Mutating an antibody Fv against a bacterial uroporphyrinogen III synthase domain

The target is a bacterial tetrapyrrole biosynthesis uroporphyrinogen III synthase domain-containing protein, possibly just one domain of it.

Target sequence: MDAVTFTSSSTVRHFVEAGPVPPGAKVVCIGPITARTARGLGLKVTEVAGEYTEDGLIAALVAALGH

Starting Fv, numbered sequentially along each chain: VH: EVKLVESGGGLVQPGGSLSLSCAASGFTFSNHEMTWVRQPPGKALEWLALIWNKVNDETTEYSASVKGRFTISRDNSQSILYLQMNALRAEDSATYYCTRNGSISPQGYYWGQGTTLTVSS VL: DIQMTQSPASLSVSVGETVTITCRATKNVGHELAWYQQKQGRSPQLLVYAADNLADGVPSRFSGSGSGTQFSLRINSLQSEDFGNYYCQHKADNTETFGGGTKLEIK

Backbone model:
Amino acid sequence: MDAVTFTSSSTVRHFVEAGPVPPGAKVVCIGPITARTARGLGLKVTEVAGEYTEDGLIAALVAALGH
Amino acid sequence: EVKLVESGGGLVQPGGSLSLSCAASGFTFSNHEMTWVRQPPGKALEWLALIWNKVNDETTEYSASVKGRFTISRDNSQSILYLQMNALRAEDSATYYCTRNGSISPQGYYWGQGTTLTVSS
Amino acid sequence: DIQMTQSPASLSVSVGETVTITCRATKNVGHELAWYQQKQGRSPQLLVYAADNLADGVPSRFSGSGSGTQFSLRINSLQSEDFGNYYCQHKADNTETFGGGTKLEIK
Repeated sequence: MDAVTFTSSSTVRHFVEAGPVPPGAKVVCIGPITARTARGLGLKVTEVAGEYTEDGLIAALVAALGH
Repeated sequence: EVKLVESGGGLVQPGGSLSLSCAASGFTFSNHEMTWVRQPPGKALEWLALIWNKVNDETTEYSASVKGRFTISRDNSQSILYLQMNALRAEDSATYYCTRNGSISPQGYYWGQGTTLTVSS
Repeated sequence: DIQMTQSPASLSVSVGETVTITCRATKNVGHELAWYQQKQGRSPQLLVYAADNLADGVPSRFSGSGSGTQFSLRINSLQSEDFGNYYCQHKADNTETFGGGTKLEIK
């Protein structure tokens, strides 16, 4: 099960410029601003971190991969 | 070429209703979030509503000024964006613009020419 | 909703001058801020996206800067075609609020 994590809106934009997110991959964002950008660029966001920290991102990643 | 054409503006009485349409072409409509923005004569631009793209379930968001009175919707098969406006007030008089929102490049910010609504007794 | 305070509301300046327009957000919007130019009777046109990226076809005398809650649009060496209205807009949350606008007039 693959996931892609995004820590800023600029990383989302650069990623999408390079190609699509792999089919079935979970999309996890560090915060709501990044998530808003990802959705606007056509990504379905699986989880958004509850805290703007590395630990928060990891917790969201674990949640995304669990479901 | 991306093209957005609004229609349906006109003259209505206070308390009335009107539906605006925006015909979209030149892009894959269902992939894009779409918005309505208005501008009263001589005044600032005001964002009204947004509807998400298909992958984000076409969910909707509204400004506080119109929530409960206006409904944004889309028909992806015909590439048409709608704004249903109910309980109209004089303050709703404006030019209404359809916009294609956000992408990774400048080409993601498109505006129609606008359609004018006048609410007058 | 995040509110955008744009200043000044109007400016009267001469061709060749340099102008700075500012926007302040009530909450952090990251880099998710756009600048538009609007000529009388026309639809707005994008100048800057994501705070500091110049839109295609926009002259290099325009530049955007800022992040978080404070943003600026700078216009160097004003040309006669630069007079009109300018707006900022954030796109950081479920709303996309505009600033109140700046009218740029020829002195």

All structures and outcomes here come from computational prediction and may not match real binding.

Round 1 is light G30->Y, at a CDR-L1 glycine that only grazes target I33. The variant ranks far worse than the starting design, which remains the baseline. It has no reliable placement on the target. The site may lack room for a ring, or the loop may need a backbone shape that glycine allows.

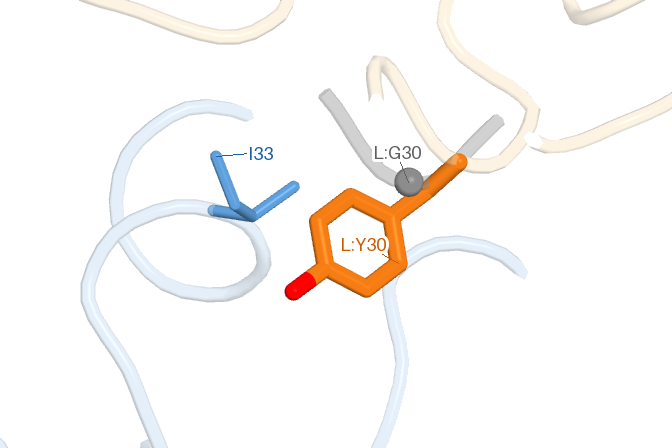
Light G30->Y near target I33, with the old side chain in gray, the new one in orange and target residues in blue. The close-ups each come from a single predicted structure, whose polar contacts are dashed; the text goes by what most predictions agree on, which may be fewer bonds.

Round 2 combines heavy S103->N, light N28->K and light G30->L. The serine brushes target L41, and both light residues brush target I33. The set is predicted to be very damaging, and the binding mode becomes uncertain. Losing the glycine again is a plausible cause, though the other mutations could contribute.

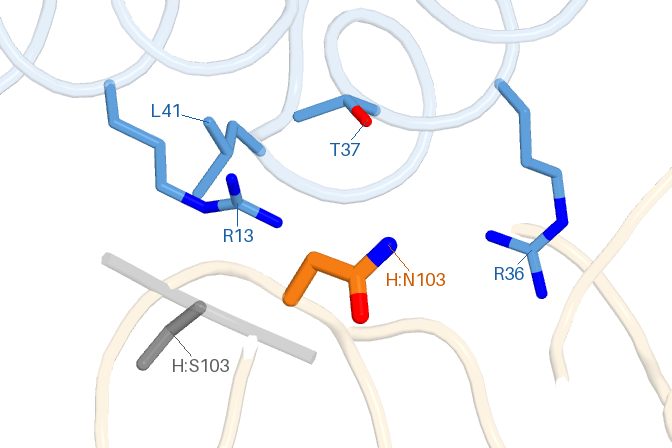
Heavy S103->N overlaid on the baseline pose, with target R13, R36, T37 and L41.

Round 3 tries heavy S105->A, heavy P106->N and light N94->D, none of whose original residues is in regular contact with the target. The trio is predicted to be tolerated, ranking about level with the baseline, and is not kept. Light D94 forms a salt bridge with target R36 and heavy Q107 now rests against target L41, while heavy A105 and N106 stay off the interface. R36 already has acidic partners in heavy E33 and light E96, so another may add little.

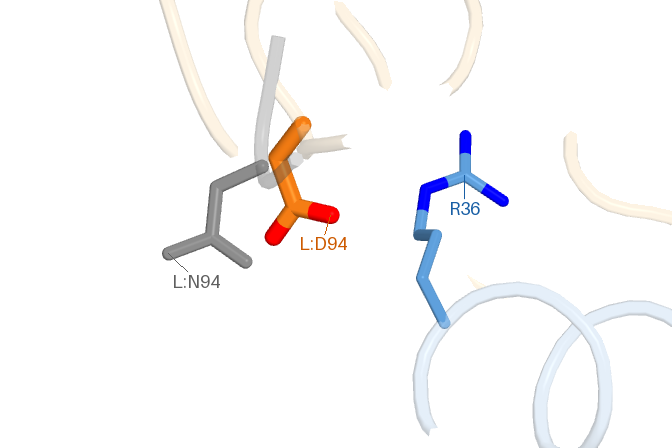
Light N94->D beside target R36.

In round 4, light E32->L replaces a CDR-L1 glutamate that hydrogen bonds to target S9 and T37 and forms a salt bridge with target R13. The result is a much poorer predicted binder with no dependable pose. Leucine offers neither charge nor hydrogen bond acceptors, which probably leaves this polar patch without a partner.

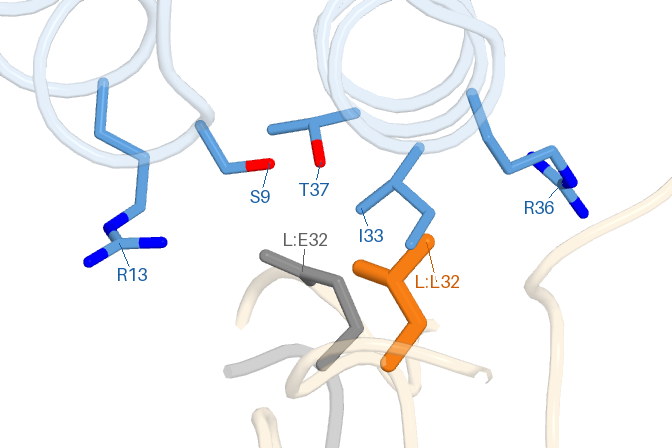
Light E32->L among target S9, R13, I33, R36 and T37.

Round 5 is heavy N53->V in CDR-H2, where the asparagine hydrogen bonds to the backbone of target R39. This ranks far worse, and the complex is poorly defined. A valine side chain cannot hydrogen bond, and its branching may also disturb the loop.

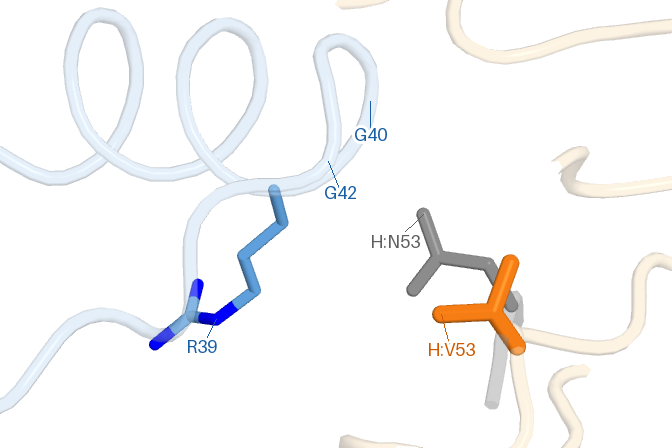
Heavy N53->V overlaid on the baseline pose, with target R39, G40 and G42.

Round 6 brings together heavy N53->K, G102->H and I104->W. Besides the asparagine's bond to target R39, this affects a glycine that skims target G40 and an isoleucine nestled against target V16, E17 and L41. The combination is predicted to be severely damaging and leaves the docking unresolved. Lysine adds positive charge near an arginine, and two new rings could crowd CDR-H3, but these effects cannot be separated.

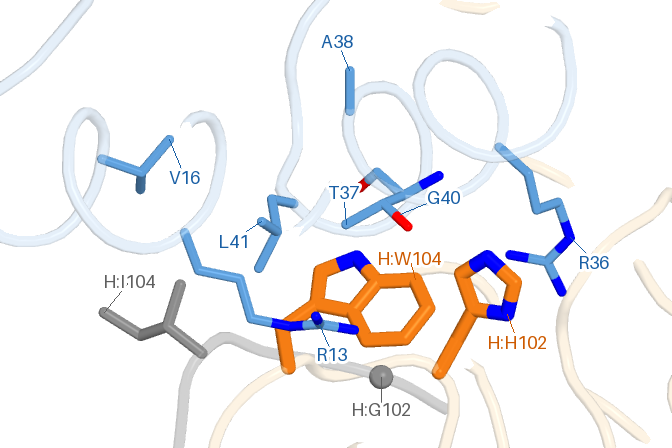
Heavy I104->W and G102->H overlaid on the baseline pose, with target R13, V16, R36, T37, A38, G40 and L41.

Round 7 makes heavy N101->D, light E32->F and light D93->E. Heavy N101 is at the fringe of target R36, light E32 engages target S9, R13 and T37, and light D93 makes a backbone hydrogen bond with R36. The variant ranks far below the baseline, without a trustworthy pose. Given round 4, another nonpolar residue at light 32 could be enough to explain it.

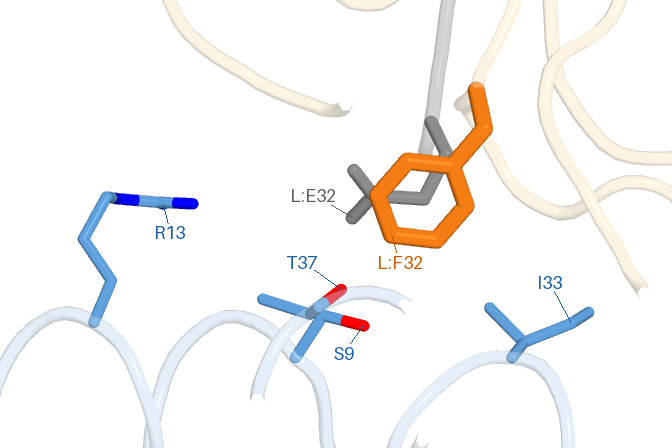
Light E32->F with target S9, R13, I33 and T37.

Round 8 is heavy N56->D. This CDR-H2 asparagine lies against target R39 and hydrogen bonds to the backbone of R39 and L43. Despite the similar shape, aspartate gives a much poorer predicted binder that cannot be placed with confidence. Asparagine can donate hydrogen bonds to backbone carbonyls, whereas a carboxylate cannot and may be repelled by them.

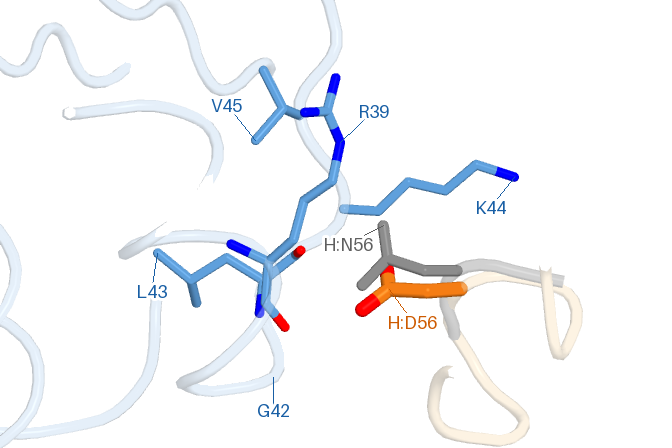
Heavy N56->D overlaid on the baseline pose, with target R39, G42, L43, K44 and V45.

Round 9 applies the same swap as heavy N53->D, at the other asparagine bonded to the target R39 backbone. It ranks worse, though less severely than valine did, and its pose is also uncertain. Aspartate keeps the shape but loses the donor, so both properties probably count here.

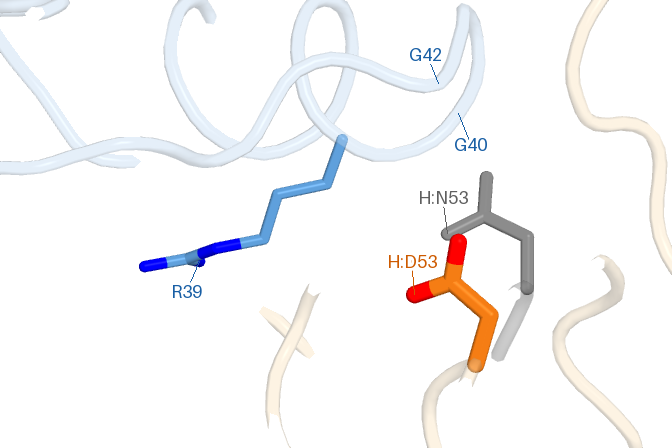
Heavy N53->D near target R39, G40 and G42.

Round 10 combines heavy I104->L, light A50->L and light E96->G. The isoleucine contacts target V16, E17 and L41, the alanine just reaches target R13, and the glutamate pairs with target R36. These mutations are predicted to be highly damaging, with no clear binding mode. Removing the salt bridge is an obvious suspect, but either leucine might also fit badly.

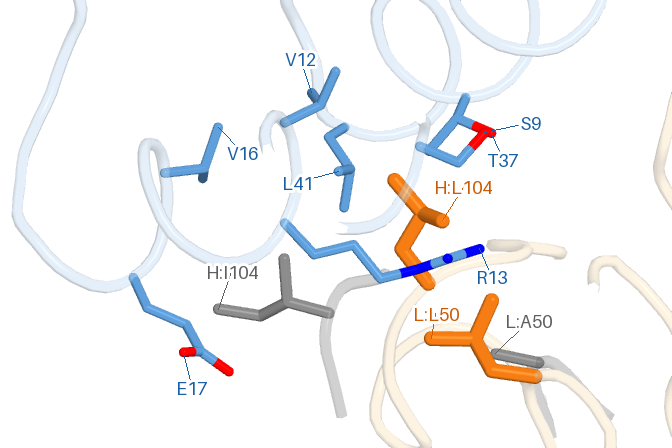
Heavy I104->L and light A50->L overlaid on the baseline pose, with target S9, V12, R13, V16, E17, T37 and L41.

Round 11 tries heavy L50->T, heavy V55->I and light N28->D. Heavy V55 sits against target G42 and K44, while heavy L50 and light N28 have only glancing contact with target R36 and I33, respectively. The design ranks far worse and has no settled pose. The contacts do not single out a cause.

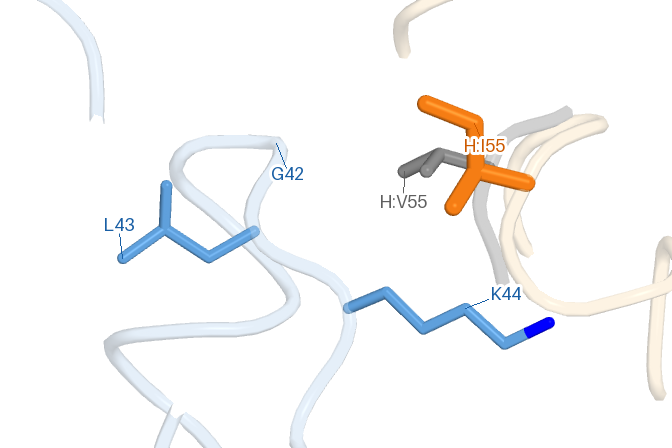
Heavy V55->I overlaid on the baseline pose, with target G42, L43 and K44.

Round 12 is heavy G102->F, heavy P106->N and light N94->D. The glycine skims target G40, and the other two make no consistent contact. This is a far better predicted binder, and all three mutations enter the new baseline. Heavy F102 lies across target R36, G40 and L41, light D94 pairs with R36, and heavy N106 remains off the target. Light A92 also meets target I33, while heavy W52 loses touch with G40.

The other two mutations appeared in the neutral round 3, alongside heavy S105->A, so the phenylalanine is the likeliest source of the gain, although it is never tested alone. A glycine in a target helix leaves a shallow hollow, which a flat ring could cover while touching the neighboring leucine and the arginine's hydrocarbon stem.

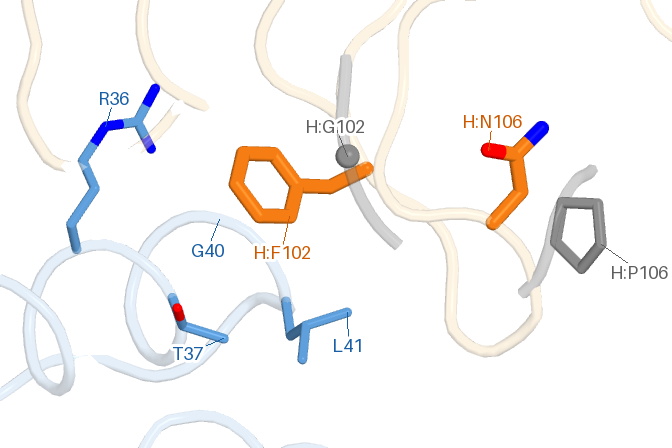
Heavy G102->F and P106->N with target R36, T37, G40 and L41.

Round 13 makes heavy E58->Y, heavy F102->H and light E96->M. Heavy E58 has no stable contact, heavy F102 covers target R36, G40 and L41, and light E96 is salt bridged to R36. The variant falls far below the new baseline in rank, and its placement is unreliable. A smaller, more polar ring and a missing charge could each weaken the predicted hold around R36.

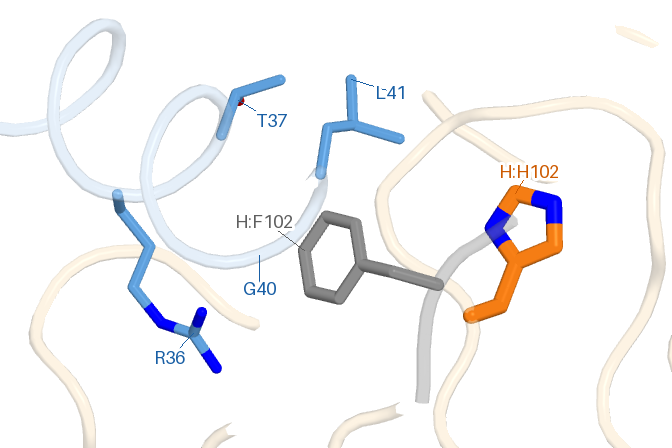
Heavy F102->H overlaid on the baseline pose, with target R36, T37, G40 and L41.

Round 14 changes only heavy F102->I, again at the ring over target R36, G40 and L41. The mutation is predicted to be strongly damaging, and no convincing pose emerges. Hydrophobicity alone seems insufficient, since a short, branched side chain probably cannot match the ring's reach and flat face.

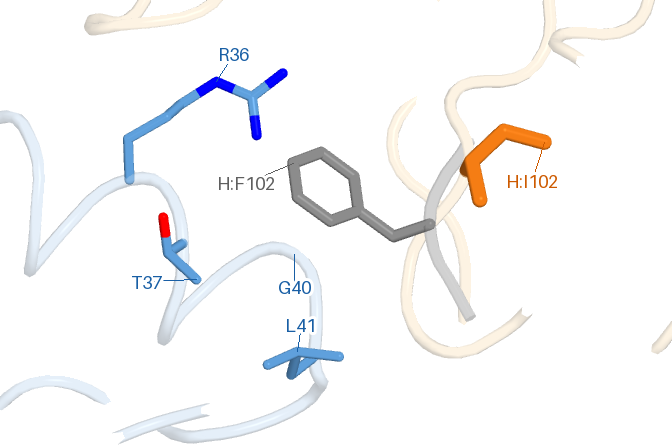
Heavy F102->I with target R36, T37, G40 and L41.

Round 15 alters CDR-H2 with heavy W52->Y, V55->I and N56->D. In this baseline, W52 leans on target R36 and R39, V55 on target K44, and N56 on R39 while bonding to the target L43 backbone. The outcome is a much poorer predicted binder with an undetermined pose. Heavy N56->D was harmful alone in round 8, so little can be concluded about the other two.

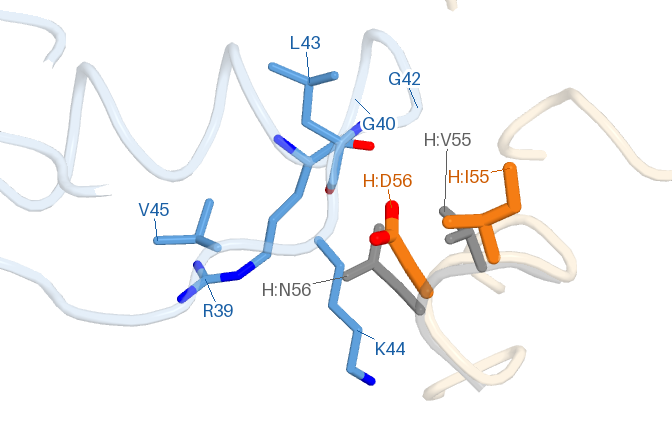
Heavy N56->D and V55->I overlaid on the baseline pose, with target R39, G40, G42, L43, K44 and V45.

Round 16 is heavy N31->D, at a CDR-H1 position with no persistent target contact. It is predicted to be advantageous and joins the baseline. The aspartate makes no regular contact either, and a salt bridge between heavy D57 and target K44 disappears, so contacts do not explain the gain. Longer-range attraction to this arginine-rich face is one possibility.

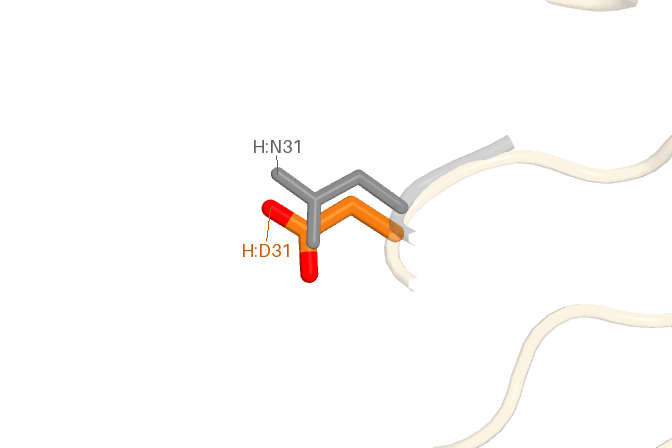
Heavy N31->D, with no target residue close enough to be drawn.

Round 17 tries light G30->M, at the glycine that grazes target I33. It ranks far worse and is dropped. The methionine does settle against I33, heavy W52 gains contact with target R36 and G40, and heavy N56 bonds to the target R39 backbone. However, heavy E33 and light D94 both lose their salt bridges to R39. As with tyrosine and leucine, added bulk here may shift the loop or the whole Fv at a cost to contacts elsewhere.

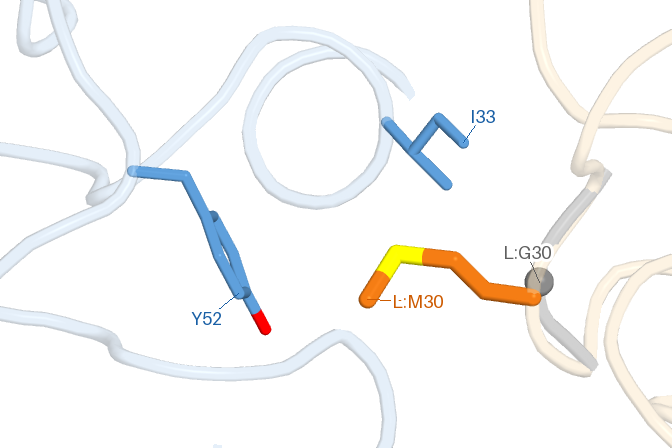
Light G30->M with target I33 and Y52.

The best design overall comes from round 16 and carries heavy N31->D, G102->F and P106->N plus light N94->D. It ranks far better than the start, with moderate confidence in its predicted interface.

Its sequence: VH: EVKLVESGGGLVQPGGSLSLSCAASGFTFSDHEMTWVRQPPGKALEWLALIWNKVNDETTEYSASVKGRFTISRDNSQSILYLQMNALRAEDSATYYCTRNFSISNQGYYWGQGTTLTVSS VL: DIQMTQSPASLSVSVGETVTITCRATKNVGHELAWYQQKQGRSPQLLVYAADNLADGVPSRFSGSGSGTQFSLRINSLQSEDFGNYYCQHKADDTETFGGGTKLEIK

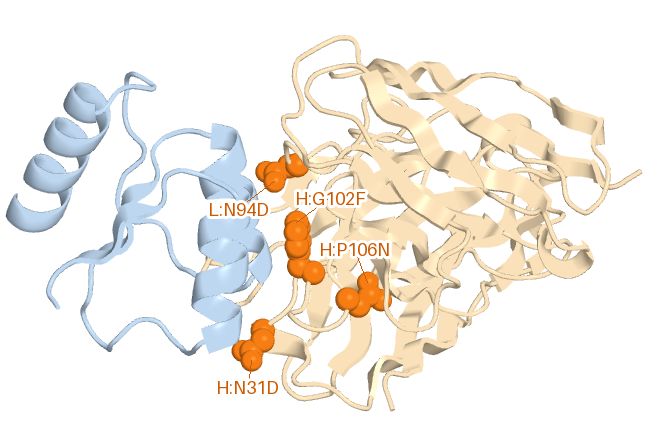
The whole final complex, with the target in pale blue, the binder in pale orange and side chains that differ from the start as orange spheres.

For this target, the predictions favor acidic residues around a well-placed aromatic ring. Heavy E33 and light D94 pair with target R36 and R39, light E96 and the light D93 backbone also hold R36, and light E32 pairs with target R13, which heavy Q107 hydrogen bonds. Phenylalanine at heavy 102 covers target R36, G40 and L41. Around this core, heavy I104 meets target V16 and E17, heavy W52 and V55 meet target R39 and K44, and light A92 meets target I33.

The predictions also favor aspartate at heavy 31 and asparagine at heavy 53 and 56, although only N56 retains its bond to the target backbone in the final model. They argue against bulk at light 30, nonpolar residues at light 32, isoleucine at heavy 102, and acids facing the target backbone, even with an arginine nearby.